Reshaping a Minibinder for an NTF2 Fold Immunity Protein

The surface that this minibinder covers on its target, an NTF2 fold immunity protein from Gammaproteobacteria, spans strands, loops and helices. The strands offer aromatic rings with acidic side chains nearby, a long loop offers exposed backbone and nonpolar groups, and the helices add tyrosine, methionine and glutamate. The binder is a helical chain of 68 residues. All complexes described here are computer models, so every outcome is a prediction rather than a measurement.

Target sequence: MLNKVIVVLATLFSALSYGKNMDTPRYLVQSFIADYQQWNDQVYRLSEAEIEYTGEAMKMAEDLYWENIISKYCRPGFKGQPIAFGSESSHDPEREVIITEEIEGNISIITTKHTSSTGFVADYEYRLTKNNGRWYLEAVDYVDADGKYPGL

Starting binder sequence: GLTKSAKYILKLVKPAVAEELPDLTPEERELAEEIAEEIIEEFQKNKISASVAIVLPMVKEKLAEALS

The binder's first helix lies across the target's strands, while the start of its third helix and the preceding loop meet target residues Ile83 to Phe85. Every swap is made in the binder, and each mutant is compared with the parent sequence, meaning the best design so far.

The first mutant, Ala6Asn + Pro15Gln + Leu21Met, ranks better and becomes the parent sequence. Positions 6 and 21 make no lasting contact with the target, and Gln15 rests against target Phe120 as the proline did. Removing a proline may steady the first helix by restoring a backbone hydrogen bond donor, but the effects of the three swaps cannot be separated.

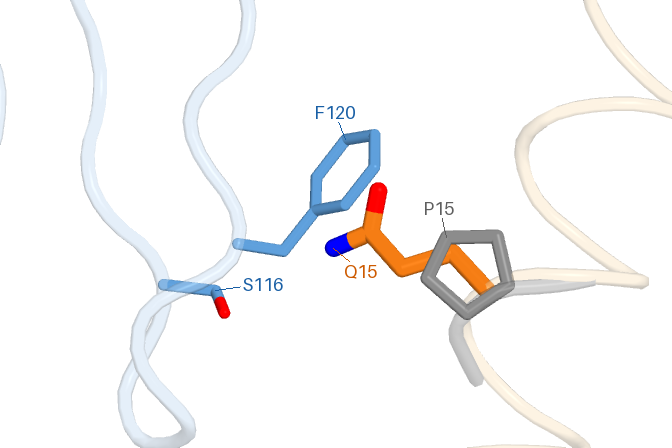
Pro15Gln beside target Ser116 and Phe120, with the old side chain in gray, the new one in orange and target residues in blue. Throughout, dashed lines are the polar contacts of just the one model drawn; the text goes by what most predictions agree on, which may be fewer bonds.

Leu12Lys + Pro57Ser is predicted to bind far more weakly and is discarded. Leu12, in the first helix, only grazes target Ala84 and Ser90. Lys12 hydrogen bonds to target Ser90 and Tyr124, while binder Tyr8 loses its hold on that tyrosine. Position 57, in the third helix, stays off the interface. The cost could lie in the exchange of partners or in the binder's own fold.

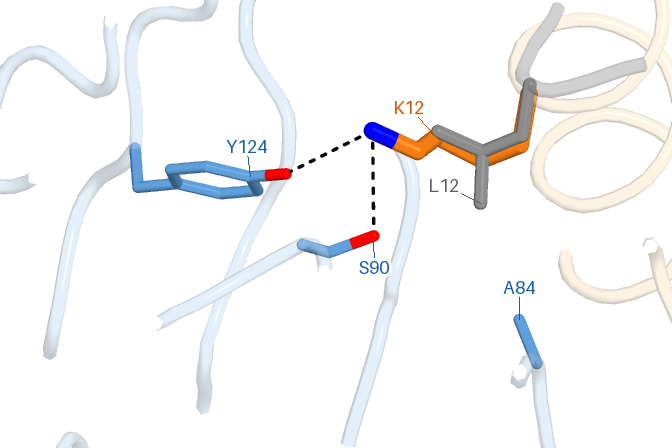
Leu12Lys with target Ala84, Ser90 and Tyr124.

With Leu12Lys + Lys45Asn, predicted affinity rises, and both swaps are kept. Lys12 again bonds to target Ser90 and takes over target Tyr124 from Tyr8, while position 45, in the second helix, has no steady partner before or after. Lysine's long chain and polar tip seem suited to these hydroxyl groups. Since it makes the same bonds in both mutants, Pro57Ser is the likelier cause of the previous loss.

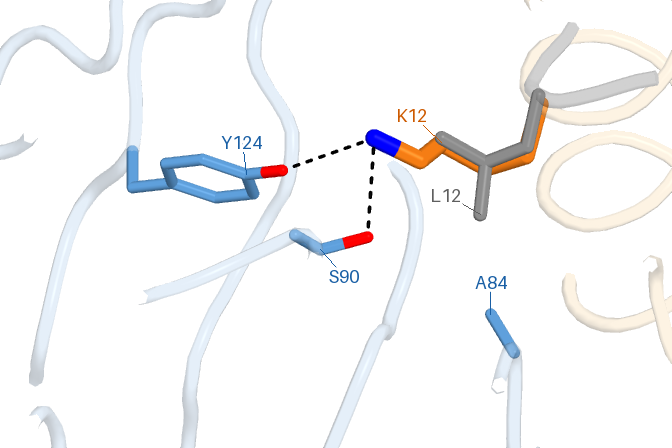
Leu12Lys in this mutant, shown among target Ala84, Ser90 and Tyr124.

Tyr8Ala + Ser51Asn ranks far worse, and the binder can no longer be placed reliably. In the parent sequence, Tyr8 nestles among target Pro82, Ala84, Tyr142, Tyr149 and Gly151. Ser51, in the loop, touches target Met58 and Phe85 and hydrogen bonds to the target backbone at Ile83 and Phe85. Alanine cannot fill the space of a ring, and asparagine may not fit where serine does, so either could be responsible.

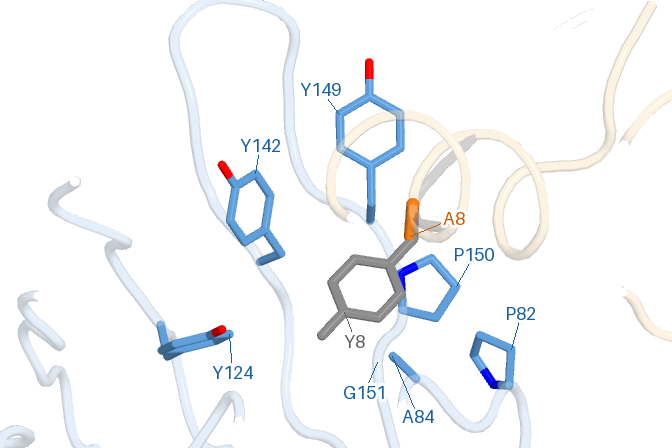
Tyr8Ala, overlaid on the parent pose, with target Pro82, Ala84, Tyr124, Tyr142 and Tyr149.

Ile35Leu + Lys47Gly is predicted to be harmless, ranking about the same, and is not carried forward. Neither position 35 in the second helix nor position 47 in the following loop engages the target, with the old side chains or the new.

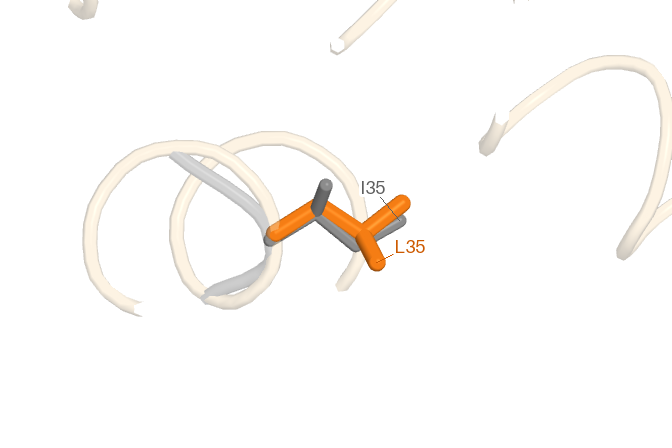
Ile35Leu, with no target residue near enough to be drawn.

Predicted binding is weaker for Ala18Phe + Ser49Phe. In the first helix, Ala18 touches target Phe120, but Phe18 does not. In the loop, Ser49 gives up a hydrogen bond to target Glu62, and the new ring lies against target Met58, Glu62 and Gln81 to Ile83. Binder Ser5 and Ile9 also trade target Pro82 for its neighbors. The added bulk apparently does not repay what is lost, and the parent sequence stands.

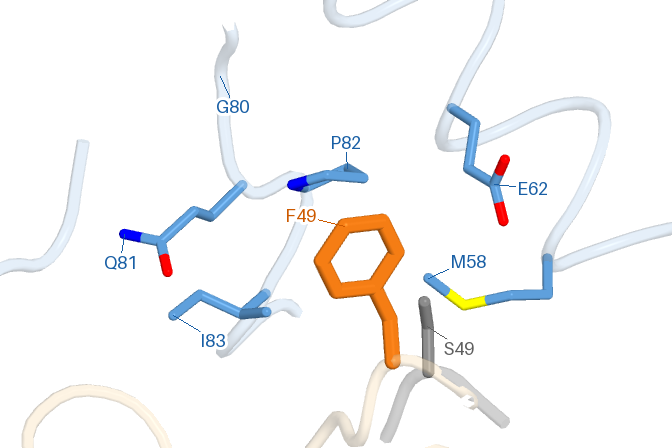
Ser49Phe with target Met58, Glu62 and Gly80 to Ile83.

Ile9Phe + Ser51Tyr is predicted to be very harmful and yields no dependable complex. Ile9, in the first helix, normally sits against target Pro82 and Ala84, and Ser51 lies close along the backbone of the same target loop. Large rings at these positions probably crowd that loop, although the mutant does not show which matters more.

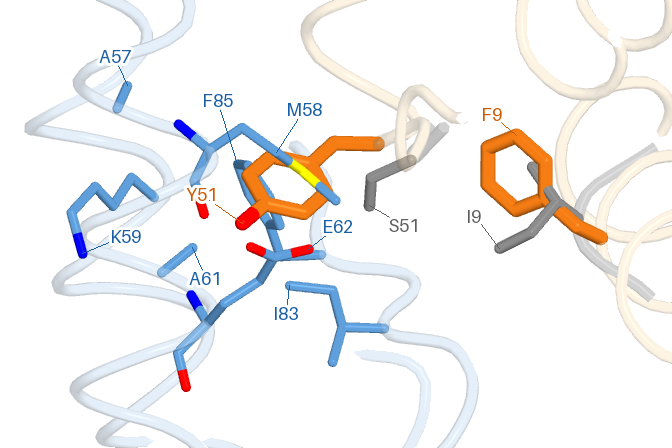
Ser51Tyr + Ile9Phe, overlaid on the parent pose, with target residues including Met58, Glu62, Ile83 and Phe85.

For Lys12Leu + Lys14Met, predicted affinity falls steeply. Returning to leucine removes the hydrogen bonds from position 12 to target Ser90 and Tyr124, although binder Tyr8 recovers its bond to the latter. Position 14, on the same helix, has no stable target contact in either form. This supports the value of Lys12, but an indirect cost from Met14 remains possible.

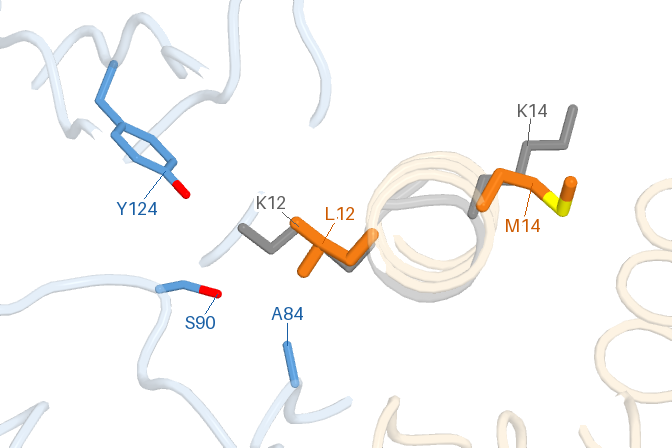
Lys12Leu + Lys14Met near target Ala84, Ser90 and Tyr124.

The mutant Tyr8Ile + Glu19Tyr ranks far worse and docks differently. Ile8 meets target Phe120, Tyr124 and Tyr142, leaving the loop residues that Tyr8 touched. Glu19, at the far end of the first helix, hydrogen bonds to target Ser116 and Thr118, whereas Tyr19 finds no lasting partner. The original pair may hold the helix in register.

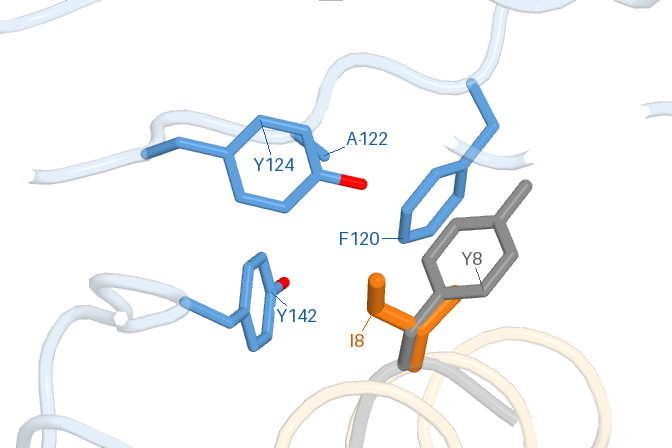
Tyr8Ile, with the old binder overlaid on the new pose, beside target Phe120, Ala122, Tyr124 and Tyr142.

Lys11Met + Gln15Leu is predicted to bind much more weakly, and its position on the target is uncertain. Lys11 lays its chain along target Tyr142 and Tyr149 and forms salt bridges with target Asp144 and Asp146. Methionine has a similar shape but no charge, which plausibly explains the loss. Leucine in place of Gln15, beside target Phe120, may also contribute.

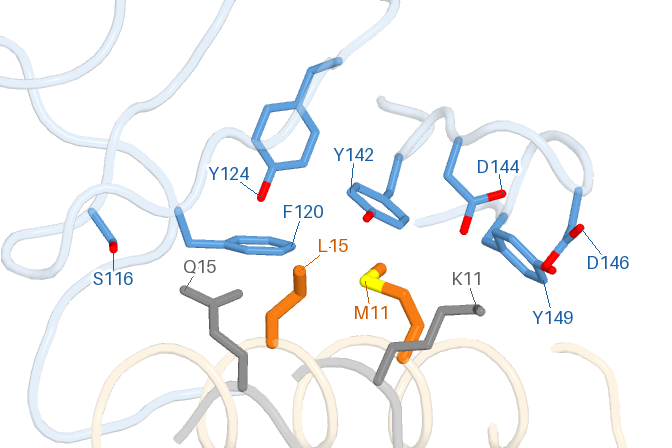
Lys11Met + Gln15Leu with target residues including Phe120, Tyr142, Asp144, Asp146 and Tyr149.

Ile48Glu + Ser49Asn is predicted to bind more tightly and becomes the parent sequence. In this binder loop, Ile48 only brushes target Tyr53, and Glu48 has no steady partner. Asn49 preserves the hydrogen bond to target Glu62 and also reaches target Gln81. Nearby, binder Phe43 gains contact with target Tyr53, and binder Ile54 with target Met58. Unlike phenylalanine, asparagine extends position 49 without sacrificing its polar bond, though either swap could be helping this region settle.

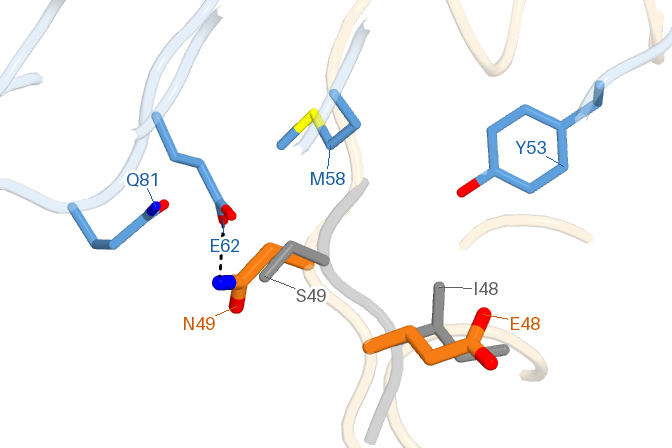
Ile48Glu + Ser49Asn with target Tyr53, Met58, Glu62 and Gln81.

Against this new parent sequence, Gln15Arg + Asn49Ser ranks far worse. Arg15 still leans on target Phe120, and Ser49 still bonds to target Glu62, touching target Met58 in place of Gln81. These modest changes in contact do not explain so large a drop.

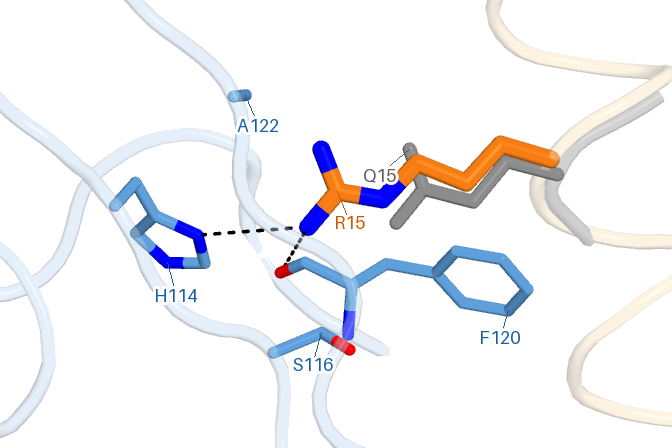
Gln15Arg beside target His114, Ser116, Phe120 and Ala122.

With Ile9Leu + Gln15Val, predicted binding is far weaker, and no trustworthy arrangement emerges. Leucine branches differently from isoleucine and may fit less well against target Pro82 and Ala84. Valine is shorter than glutamine and less favorable in a helix, so it may serve poorly beside target Phe120. Neither swap is tested alone.

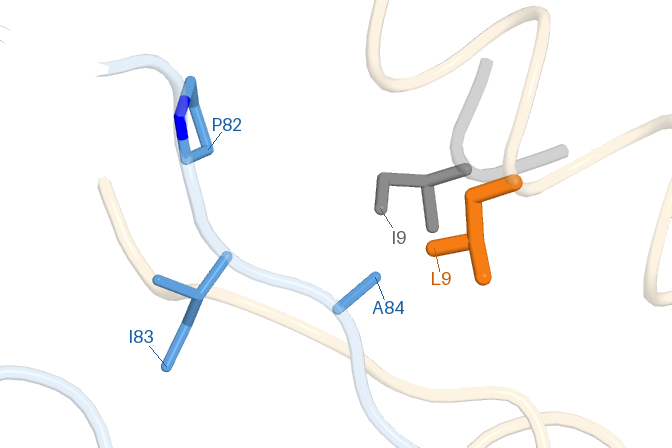
Ile9Leu with target Pro82, Ile83 and Ala84.

Lys4Glu + Phe43Arg + Ser51Gly is predicted to be strongly harmful, leaving the binding mode unresolved. The swaps reverse a charge in the first helix beside target Pro150, replace a ring in the second helix that meets target Tyr53, and remove the hydroxyl facing the target backbone at Ile83 and Phe85. Any of these could loosen the interface.

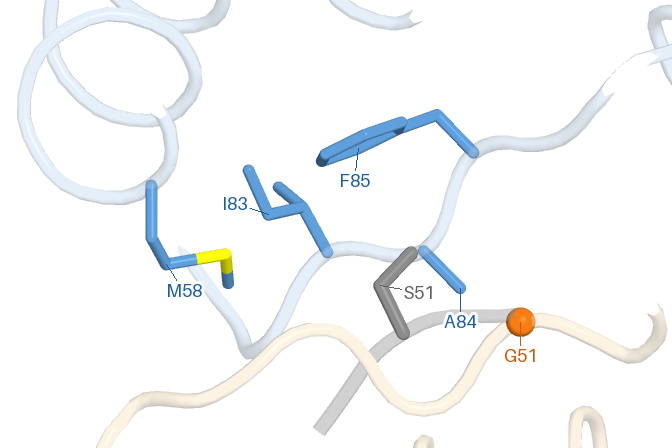
Ser51Gly with target Met58, Ile83, Ala84 and Phe85.

For Lys7Trp + Glu19Asn + Ser51Met, predicted affinity falls sharply, and the model cannot locate the binder with confidence. Tryptophan adds bulk where Lys7 lies against target Tyr149, asparagine may be too short to reach target Ser116 and Thr118, and methionine cannot reproduce serine's hydrogen bonds. Smaller, larger, polar and nonpolar replacements of Ser51 have all ranked far worse, which suggests a need for its small hydroxyl, although each came with other swaps.

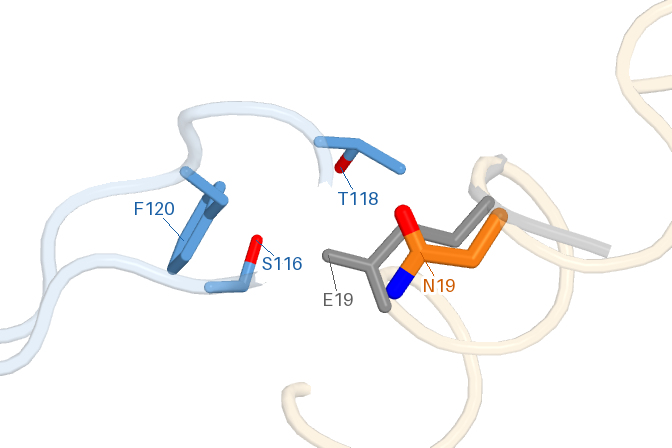
Glu19Asn, overlaid on the parent pose, with target Ser116, Thr118 and Phe120.

Lys12Glu + Ile54Val ranks far worse and shifts the binder to another pose. Glu12 lacks lysine's bonds to target Ser90 and Tyr124, and sits against target Phe120 near the like charge of target Glu88. In the third helix, Ile54 touches target Tyr53, Met58 and Phe85, while the shorter Val54 keeps none of these contacts. Charge reversal and lost nonpolar packing may both matter.

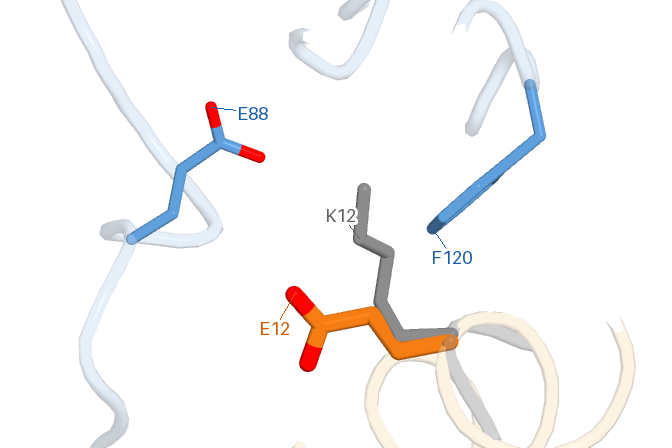
Lys12Glu, with the old binder overlaid on the new pose, beside target Glu88 and Phe120.

Lys12His + Ile54Lys is predicted to bind far more weakly, without a well-defined placement. Histidine probably lacks lysine's reach toward target Ser90 and Tyr124, and Lys54 would bring a charge into a largely nonpolar patch. The parent sequence is retained.

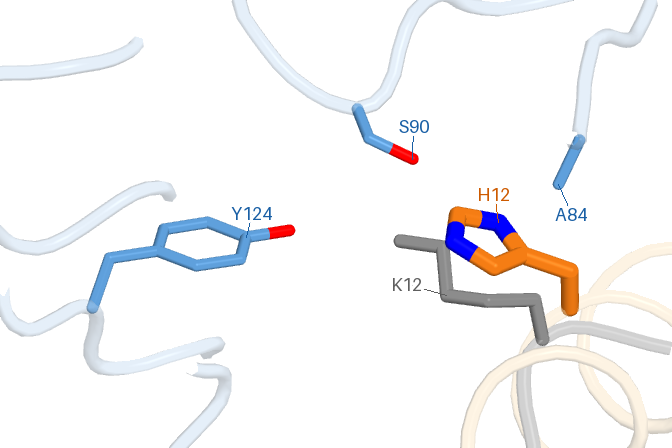
Lys12His with target Ala84, Ser90 and Tyr124.

The best design overall carries Ala6Asn + Leu12Lys + Pro15Gln + Leu21Met + Lys45Asn + Ile48Glu + Ser49Asn. It ranks far better than the starting binder, and its interface is predicted with confidence.

Final binder sequence: GLTKSNKYILKKVKQAVAEEMPDLTPEERELAEEIAEEIIEEFQNNKENASVAIVLPMVKEKLAEALS

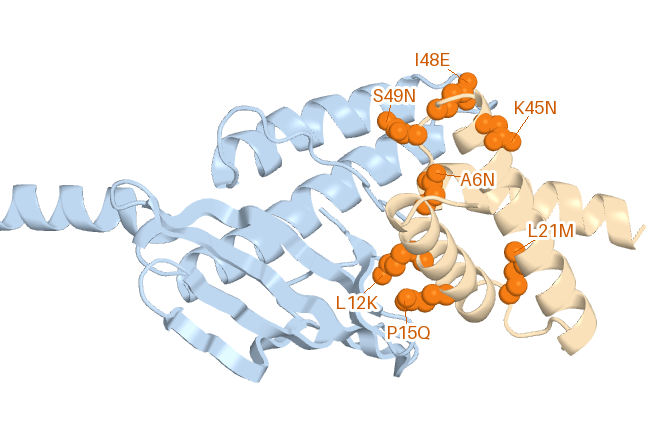
The whole final complex, with the target in pale blue, the binder in pale orange and side chains that differ from the start as orange spheres.

Along the binder's first helix, the predictions favor an aromatic Tyr8 and a nonpolar Ile9 against target Pro82 and Ala84, and a positive Lys11 beside target Asp144 and Asp146. They also favor a long hydrogen bond donor, Lys12, for target Ser90 and Tyr124, a helix-compatible Gln15 over target Phe120, and an acceptor, Glu19, for target Ser116 and Thr118. In the loop and third helix, they favor a polar Asn49 at target Glu62, a small Ser51 against the target backbone, and nonpolar Ala53 and Ile54 around target Phe85.

Because the swaps come in groups, the cautions for individual positions are inferences. The predictions argue against shrinking binder Tyr8, removing the positive charges at 11 and 12, placing large rings at 9, 19 or 49, shortening or charging Ile54, and replacing Ser51. They also advise care with binder Pro57, which appears to matter even without a steady contact with the target.